# Side-chain replacements in a minibinder against a hotdog fold thioesterase

The target was a hotdog fold thioesterase from Gammaproteobacteria.

Target sequence: MSDKEYSPAELETFSKLEAEGWERVNVAEGFTGHVGPYWLKYSDHGVTVGLVVAARHTNNHLGTIHGGIVMSFADIGLGMGVVQSMGEKARNCVTTSLNTQFVSVAKVGEFITIEPEVVRSGRHLVFVRGLIKTPEKSIASVEGIWKLLEGELRVSS

Starting minibinder sequence: HPDAEIEVTVEAERNPDGNWFLSLVARRVTEDGRSEERPLTKRQIGKVVWYFQEASGAILSRLPPSASREEQRRVLEEQLAGPIREILRRS

In silico complex, binder last:
């Protein structure tokens, strides 16, 4: 989506996130483009992924984030953790398992984050988990398994 | 103004199992005209691979089901070069 498609409240929140050191990721069209944008912030512990909850992420009657959006955020966030953990040997990977335990709801205007934790990285599989949260509350506990595919990013001349 | 000196070429390859992957060429052109390979940082690699995984399906879905592998490669390479250059510039 382009900036002209975001609400004024979203744009104000986006400006605050940028001022706080978050990097906006503009993803191509399709599912991820409709759900995004996503936000990245790096530390010595790895990457944190964020999403600003908007009306398009909710059921009109409840004003709370749809459970499907929580699961998709887990998939994208944990997947980023997996890819980031591989360093120079980063490979394409796919989700083979994703478990979500819903703890509480998030509402429009809230910023949810996940700091993925790689539990074990094998030759073919990566086990990863995280807590989706706001500063005030835990939204969901998530875990998953990613399968590493053939093909590494190559730098060539 | 290091960003203005970075040349990026994206090459997409399809492995035998049907998955696409990237071959990336990023070079810094020095003031004396030499080209040097520029090593990617861990963060740059992670962002590029992650972006590719999230974007490639959407890019390819715009093509008709009858599109050849060469058409798929060309569209991937054309559509990914700009965003990847931006990721590398910002990182």
């Amino acid at each position: 989506m382009s900036d002209k498609e975001y609400s004024p409240a979203e744009l104000e929140t986006f400006s605050k996130l940028e001022a706080e050191g978050w990097e906006r990721v503009n993803v191509a069209e399709g599912f991820t483009g409709h759900v995004g944008p996503y936000w990245l912030k790096y530390s010595d512990h790895g990457v944190t992924v964020g999403l600003v909850v908007a009306a398009r992420h909710t059921n009109n009657h409840l004003g709370t984030i749809h459970g499907g959006i929580v699961m998709s955020f887990a998939d994208i966030g944990l997947g980023m953790g997996v890819v980031q953990s591989m360093g120079e040997k980063a490979r394409n990977c796919v989700t083979t398992s994703l478990n979500t335990q819903f703890v509480s709801v998030a509402k429009v205007g809230e910023f949810i984050t996940i700091e993925p934790e790689v539990v074990r990285s094998g030759r073919h599989l990566v086990f990863v988990r995280g807590l989706i949260k706001t500063p005030e509350k835990s939204i969901a506990s998530v875990e998953g398994i990613w399968k590493l595919l053939e093909g590494e990013l190559r730098v060539s001349s | 103004h290091p960003d203005a000196e970075i040349e990026v070429t994206v090459e997409a390859e399809r492995n035998p199992d049907g998955n696409w992957f990237l071959s990336l060429v990023a070079r810094r052109v020095t003031e004396d005209g030499r080209s040097e390979e520029r090593p990617l940082t861990k963060r740059q690699i992670g962002k590029v691979v992650w972006y590719f995984q999230e974007a490639s399906g959407a890019i390819l879905s715009r093509l008709p089901p009858s599109a050849s592998r060469e058409e798929q490669r060309r569209v991937l390479e054309e559509q990914l070069a700009g965003p990847i250059r931006e990721i590398l510039r910002r990182s």

All structures and binding outcomes described here were computed, not measured.

Round 1. L22M replaced a leucine in the binder's second strand that lightly brushed target E152, L153 and R154. The variant was neither a better nor a poorer predicted binder, so the starting design remained the baseline. Methionine made the same marginal contacts, suggesting that either hydrophobic side chain suited the position.

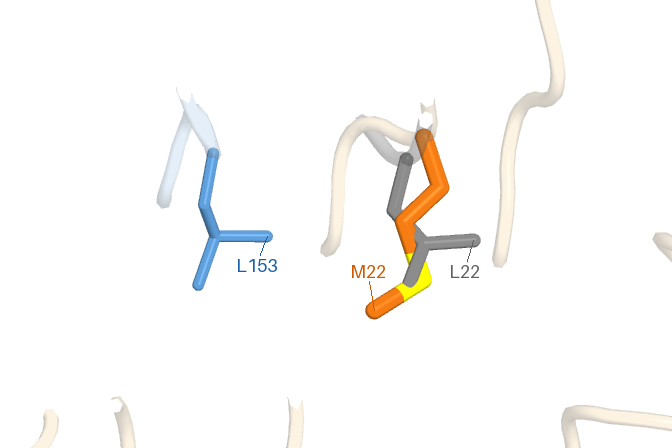
L22M beside target L153, with the old side chain in gray, the new one in orange and the target in blue. In every panel, a dashed line is a polar contact in that particular model; the text counts only contacts that most of the models share.

Round 2. L40V shortened a binder loop residue that rested against target V155. Predicted binding was essentially unchanged, and the replacement was not kept. Valine still reached V155, so the extra carbon of leucine appeared unnecessary for this hydrophobic contact.

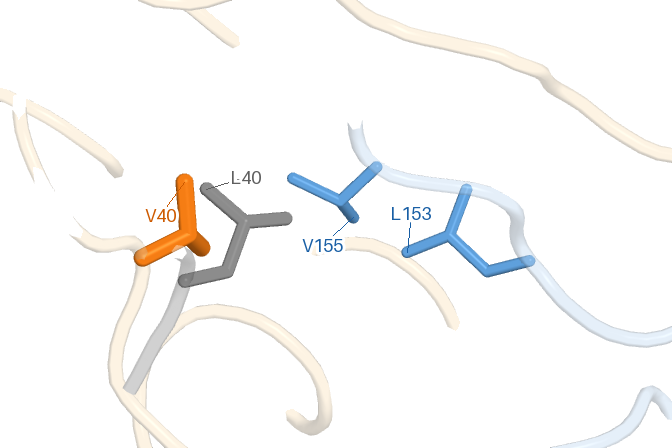
Binder replacement L40V with target L153 and V155.

Round 3. W20Y+R38K altered a second-strand tryptophan, whose backbone hydrogen-bonded to target N92, and a loop arginine with no persistent target contact. The result was a comparable predicted binder, and the baseline stood. Y20 had no stable partner, while K38 only grazed target S157. The bond from position 20 therefore seemed dispensable.

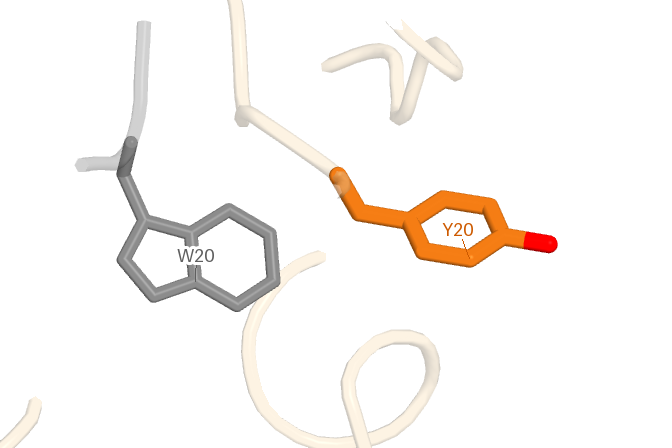
W20Y, with the old binder superimposed on the new pose and no target residue near enough to draw.

Round 4. E13S+R27N replaced a first-strand glutamate that formed a salt bridge with target R154, along with a second-strand arginine that did not engage the target. The pair made little difference to predicted binding and was set aside. S13 lost the bridge, and N27 lay just within reach of target S157. The bridge may have contributed little, as is common when water competes for charged groups.

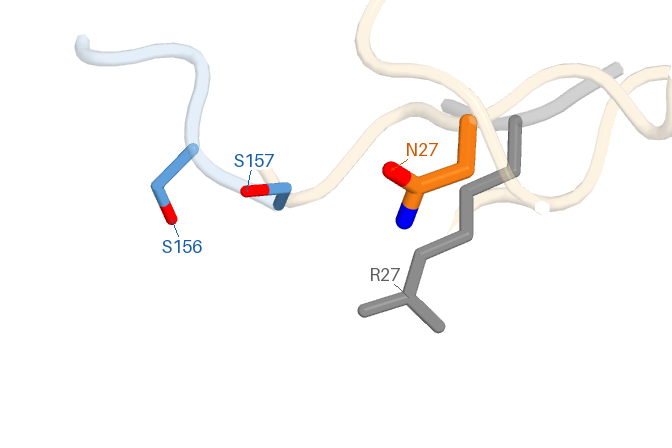
R27N with target S156 and S157.

Round 5. P16E+R27N combined the same replacement of the unengaged R27 with a change to a loop proline that skimmed target E150. As a predicted binder, this design was level with the baseline, which was retained. Neither new residue held a target contact. The hydrogen bond from binder N15 to the target E150 backbone disappeared, as in rounds 3 and 4, without evident cost.

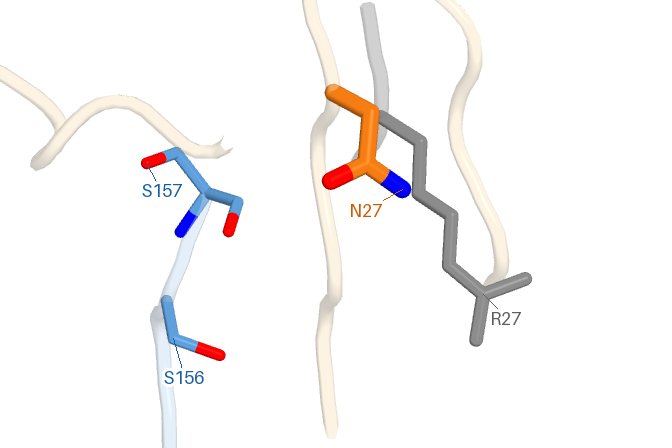
R27N in the P16E+R27N variant, near target S156 and S157.

Round 6. K42E reversed a charge in the binder's first helix, where lysine lay against target G87 and hydrogen-bonded through its backbone to target Q84. This gave a better predicted binder, which became the baseline. E42 preserved both interactions and added contact with target E88. The extra packing may have helped, but neighbouring glutamates would ordinarily repel, so the contacts explained the gain only in part.

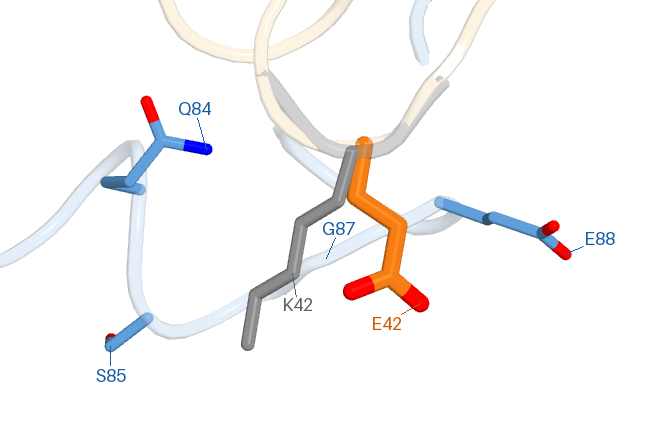
K42E among target Q84, S85, G87 and E88.

Round 7. V49I+F52A changed two residues of the first helix: a valine nestled among target V83, A90 and L153, and a phenylalanine lying against target N92. The variant was a poorer predicted binder and was discarded. I49 kept those partners, whereas A52 no longer reached the target. Loss of the aromatic surface was a plausible cause, although crowding by isoleucine could not be excluded.

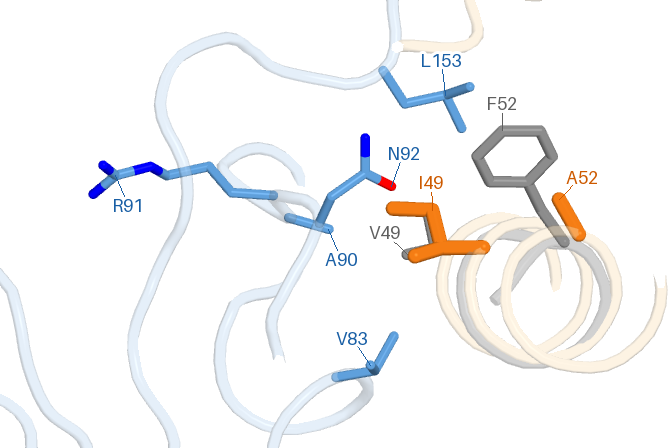
V49I+F52A with target V83, A90, R91, N92 and L153.

Round 8. S23A+G46K replaced a second-strand serine in slight contact with target R154 and a first-helix glycine just touching target M80, V83 and Q84. A far poorer predicted binder resulted, and the baseline was unchanged. The complex could not be modelled reliably, leaving no new contacts to interpret. Lysine may not have fitted where glycine let the helix approach the target, but its effect was not separated from that of S23A.

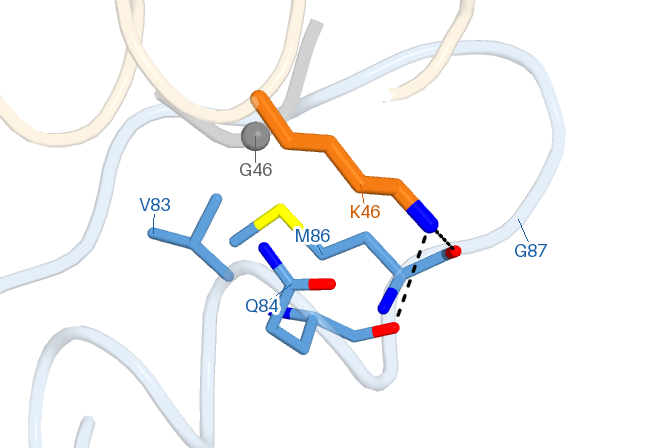
G46K with target V83, Q84, M86 and G87.

Round 9. R38I+P39K changed adjacent binder loop residues, neither of which had a lasting target contact. The design was a better predicted binder, and both replacements joined K42E in the baseline. I38 only brushed target V155, K39 remained free of the target, and binder E37 lost its contacts with target S157. These changes did not account for the gain; an altered loop conformation was one possibility.

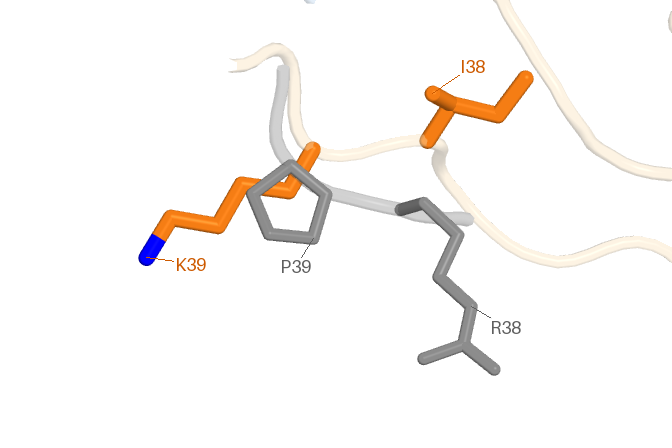
R38I+P39K, with no target residue close enough to show.

Round 10. K47M replaced a first-helix lysine that formed a salt bridge with target E23 and lay along target L40 and Y42. This made the design a poorer predicted binder, so lysine stayed. Methionine touched target L40 and M80 but gave up E23 and Y42, and binder W50 lost contact with target L40. The site appeared to favor lysine's combination of a nonpolar stem and a charged tip, of which methionine could mimic only the stem.

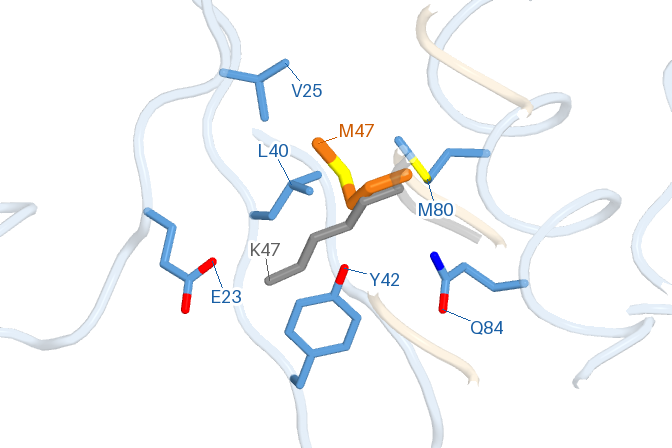
K47M with target E23, V25, L40, Y42, M80 and Q84.

Round 11. A12V+R14L altered two first-strand residues that had no steady partners on the target. A better predicted binder emerged and was adopted as the baseline. Neither new side chain engaged the target, but nearby contacts shifted. Binder E11 gained a salt bridge with target R154, and binder F21 reached target E152. Binder S23 paired its backbone with that of R154, while binder L24 released its backbone bonds to target R154 and S156. The replacements may thus have acted indirectly, adjusting how the binder's sheet met the target's C-terminal tail.

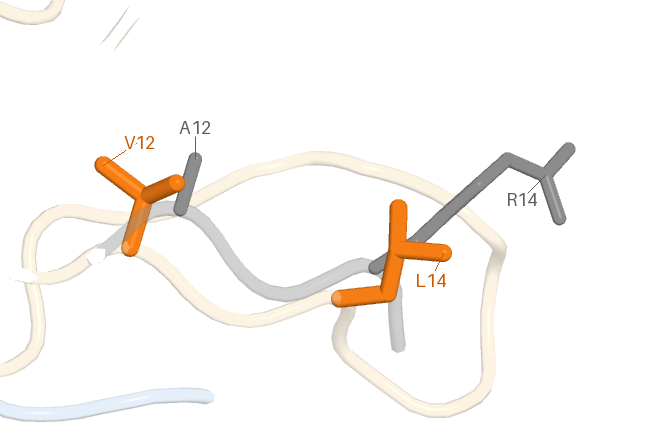
A12V+R14L, with no target residue within drawing distance.

Round 12. L24M+R43H replaced a second-strand leucine resting on target R154 and a first-helix arginine resting on target Y42. The variant was rejected as a far poorer predicted binder. H43 still met Y42, and M24 touched target V155 and formed a backbone bond with R154. Binder E11 and F21, however, lost the contacts acquired in round 11. Rearrangement along the tail may have been responsible, though neither replacement was tested alone.

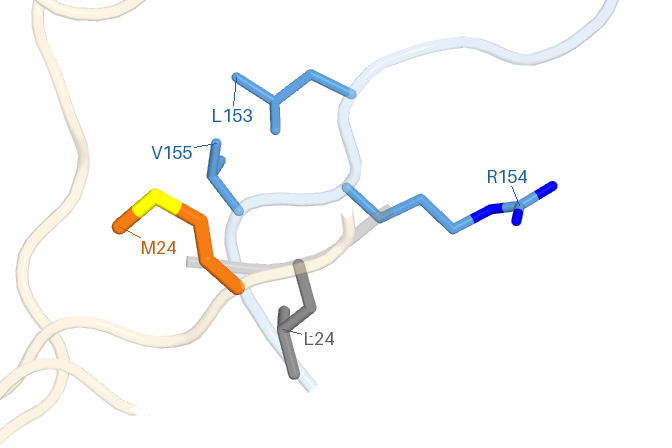
L24M in the L24M+R43H variant, with target L153, R154 and V155.

Round 13. N19Y+L24M again replaced the leucine beside target R154, now together with a second-strand asparagine that contacted target L149. This was also a far poorer predicted binder, and it was not carried forward. Y19 reached target V94 as well as L149, while M24 touched V155 and paired with the target backbone at R154 and S156. Binder S23 and N15 lost their hydrogen bonds to the tail. Its presence in two large declines made L24M a suspect, without isolating it.

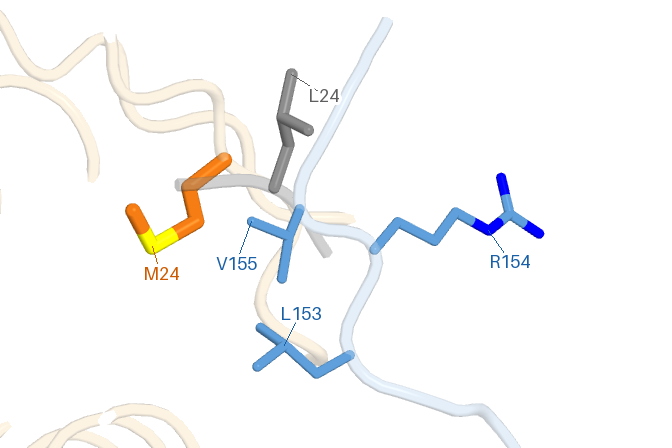
L24M in the N19Y+L24M variant, with target L153, R154 and V155.

Round 14. F21I+E42T changed a second-strand phenylalanine lying over target G151 and E152, and the helical glutamate contacting target Q84, G87 and E88. Compared with the baseline, which was kept, it was a far poorer predicted binder. I21 retained only G151, and T42 held Q84 and G87 but not E88. Backbone pairing with the tail moved from binder S23 to L22 and L24, and the E11 bridge vanished. Either smaller side chain might have contributed by covering less of the target.

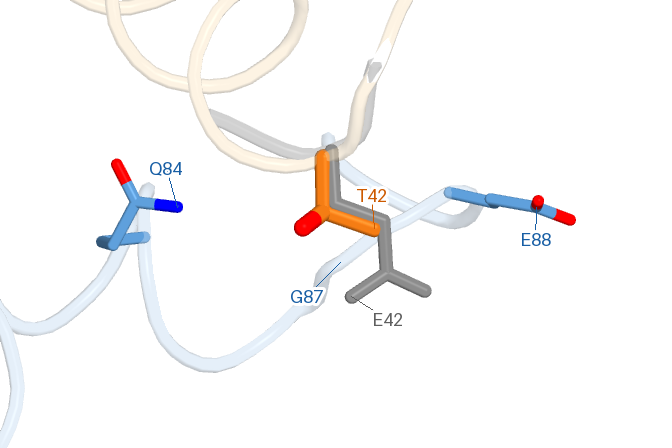
E42T with target Q84, G87 and E88.

Round 15. N15D+R62K replaced a first-strand asparagine hydrogen-bonded to the target E150 backbone and a first-helix arginine salt-bridged to target E29. The pair yielded a poorer predicted binder and was dropped. K62 preserved the bridge, whereas D15 stayed against E150 without the hydrogen bond. Because that bond had earlier been lost harmlessly, likelier causes included the new negative charge beside E150 and the loss of the binder's E11 and S23 interactions with target R154. A cost from R62K also remained possible.

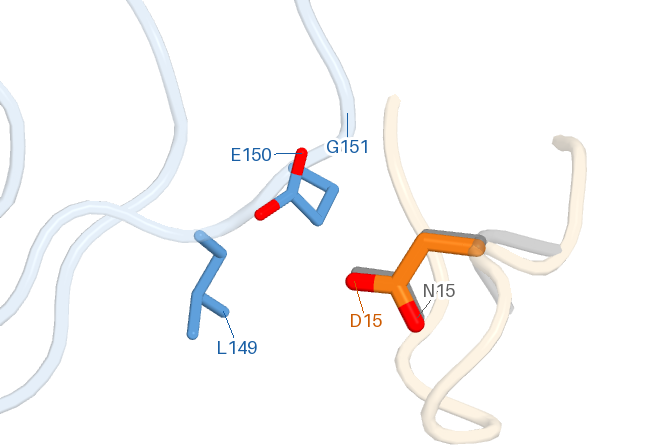
N15D with target L149, E150 and G151.

The best design was the baseline established in round 11. It carried A12V+R14L+R38I+P39K+K42E and was a far better predicted binder than the starting design, with a confidently modelled interface.

Final sequence: HPDAEIEVTVEVELNPDGNWFLSLVARRVTEDGRSEEIKLTERQIGKVVWYFQEASGAILSRLPPSASREEQRRVLEEQLAGPIREILRRS

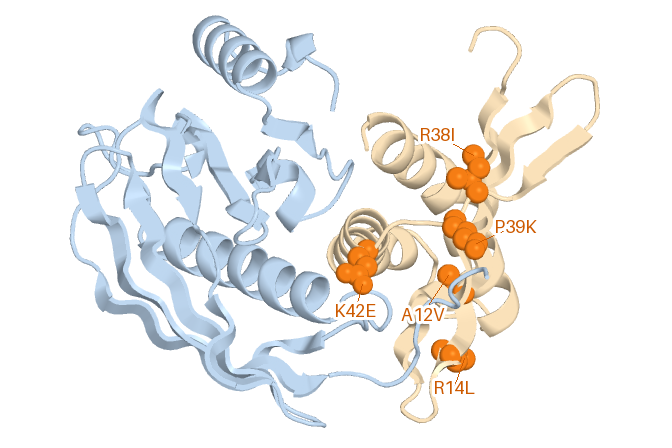
The final complex, with the target in pale blue, the binder in pale orange and side chains that differ from the start as orange spheres.

The predictions favored a binder that laid a helix against the body of the target and a strand along its tail. On the helix, the large aromatic W50, which was never varied, occupied a hydrophobic patch formed by target V25, L40, I76, M80 and V83. Beside it, a compact V49 with an aromatic F52 was preferred to the alternative tried. Positive side chains at binder positions 47 and 62 met target E23 and E29, with the evidence clearest for K47, and glutamate was favored over lysine at position 42.

Along the tail, the preferred arrangement had a neutral amide at binder position 15, an aromatic ring at 21 and leucine at 24, with target R154 held by binder E11, E13 and the S23 backbone. The pairs V12 with L14 and I38 with K39 were favored despite little direct contact. The predictions argued against removing the charge at position 47 and, less certainly because the replacements were paired, against a bulky residue at 46, methionine at 24, an acid at 15, or loss of the rings at 21 and 52.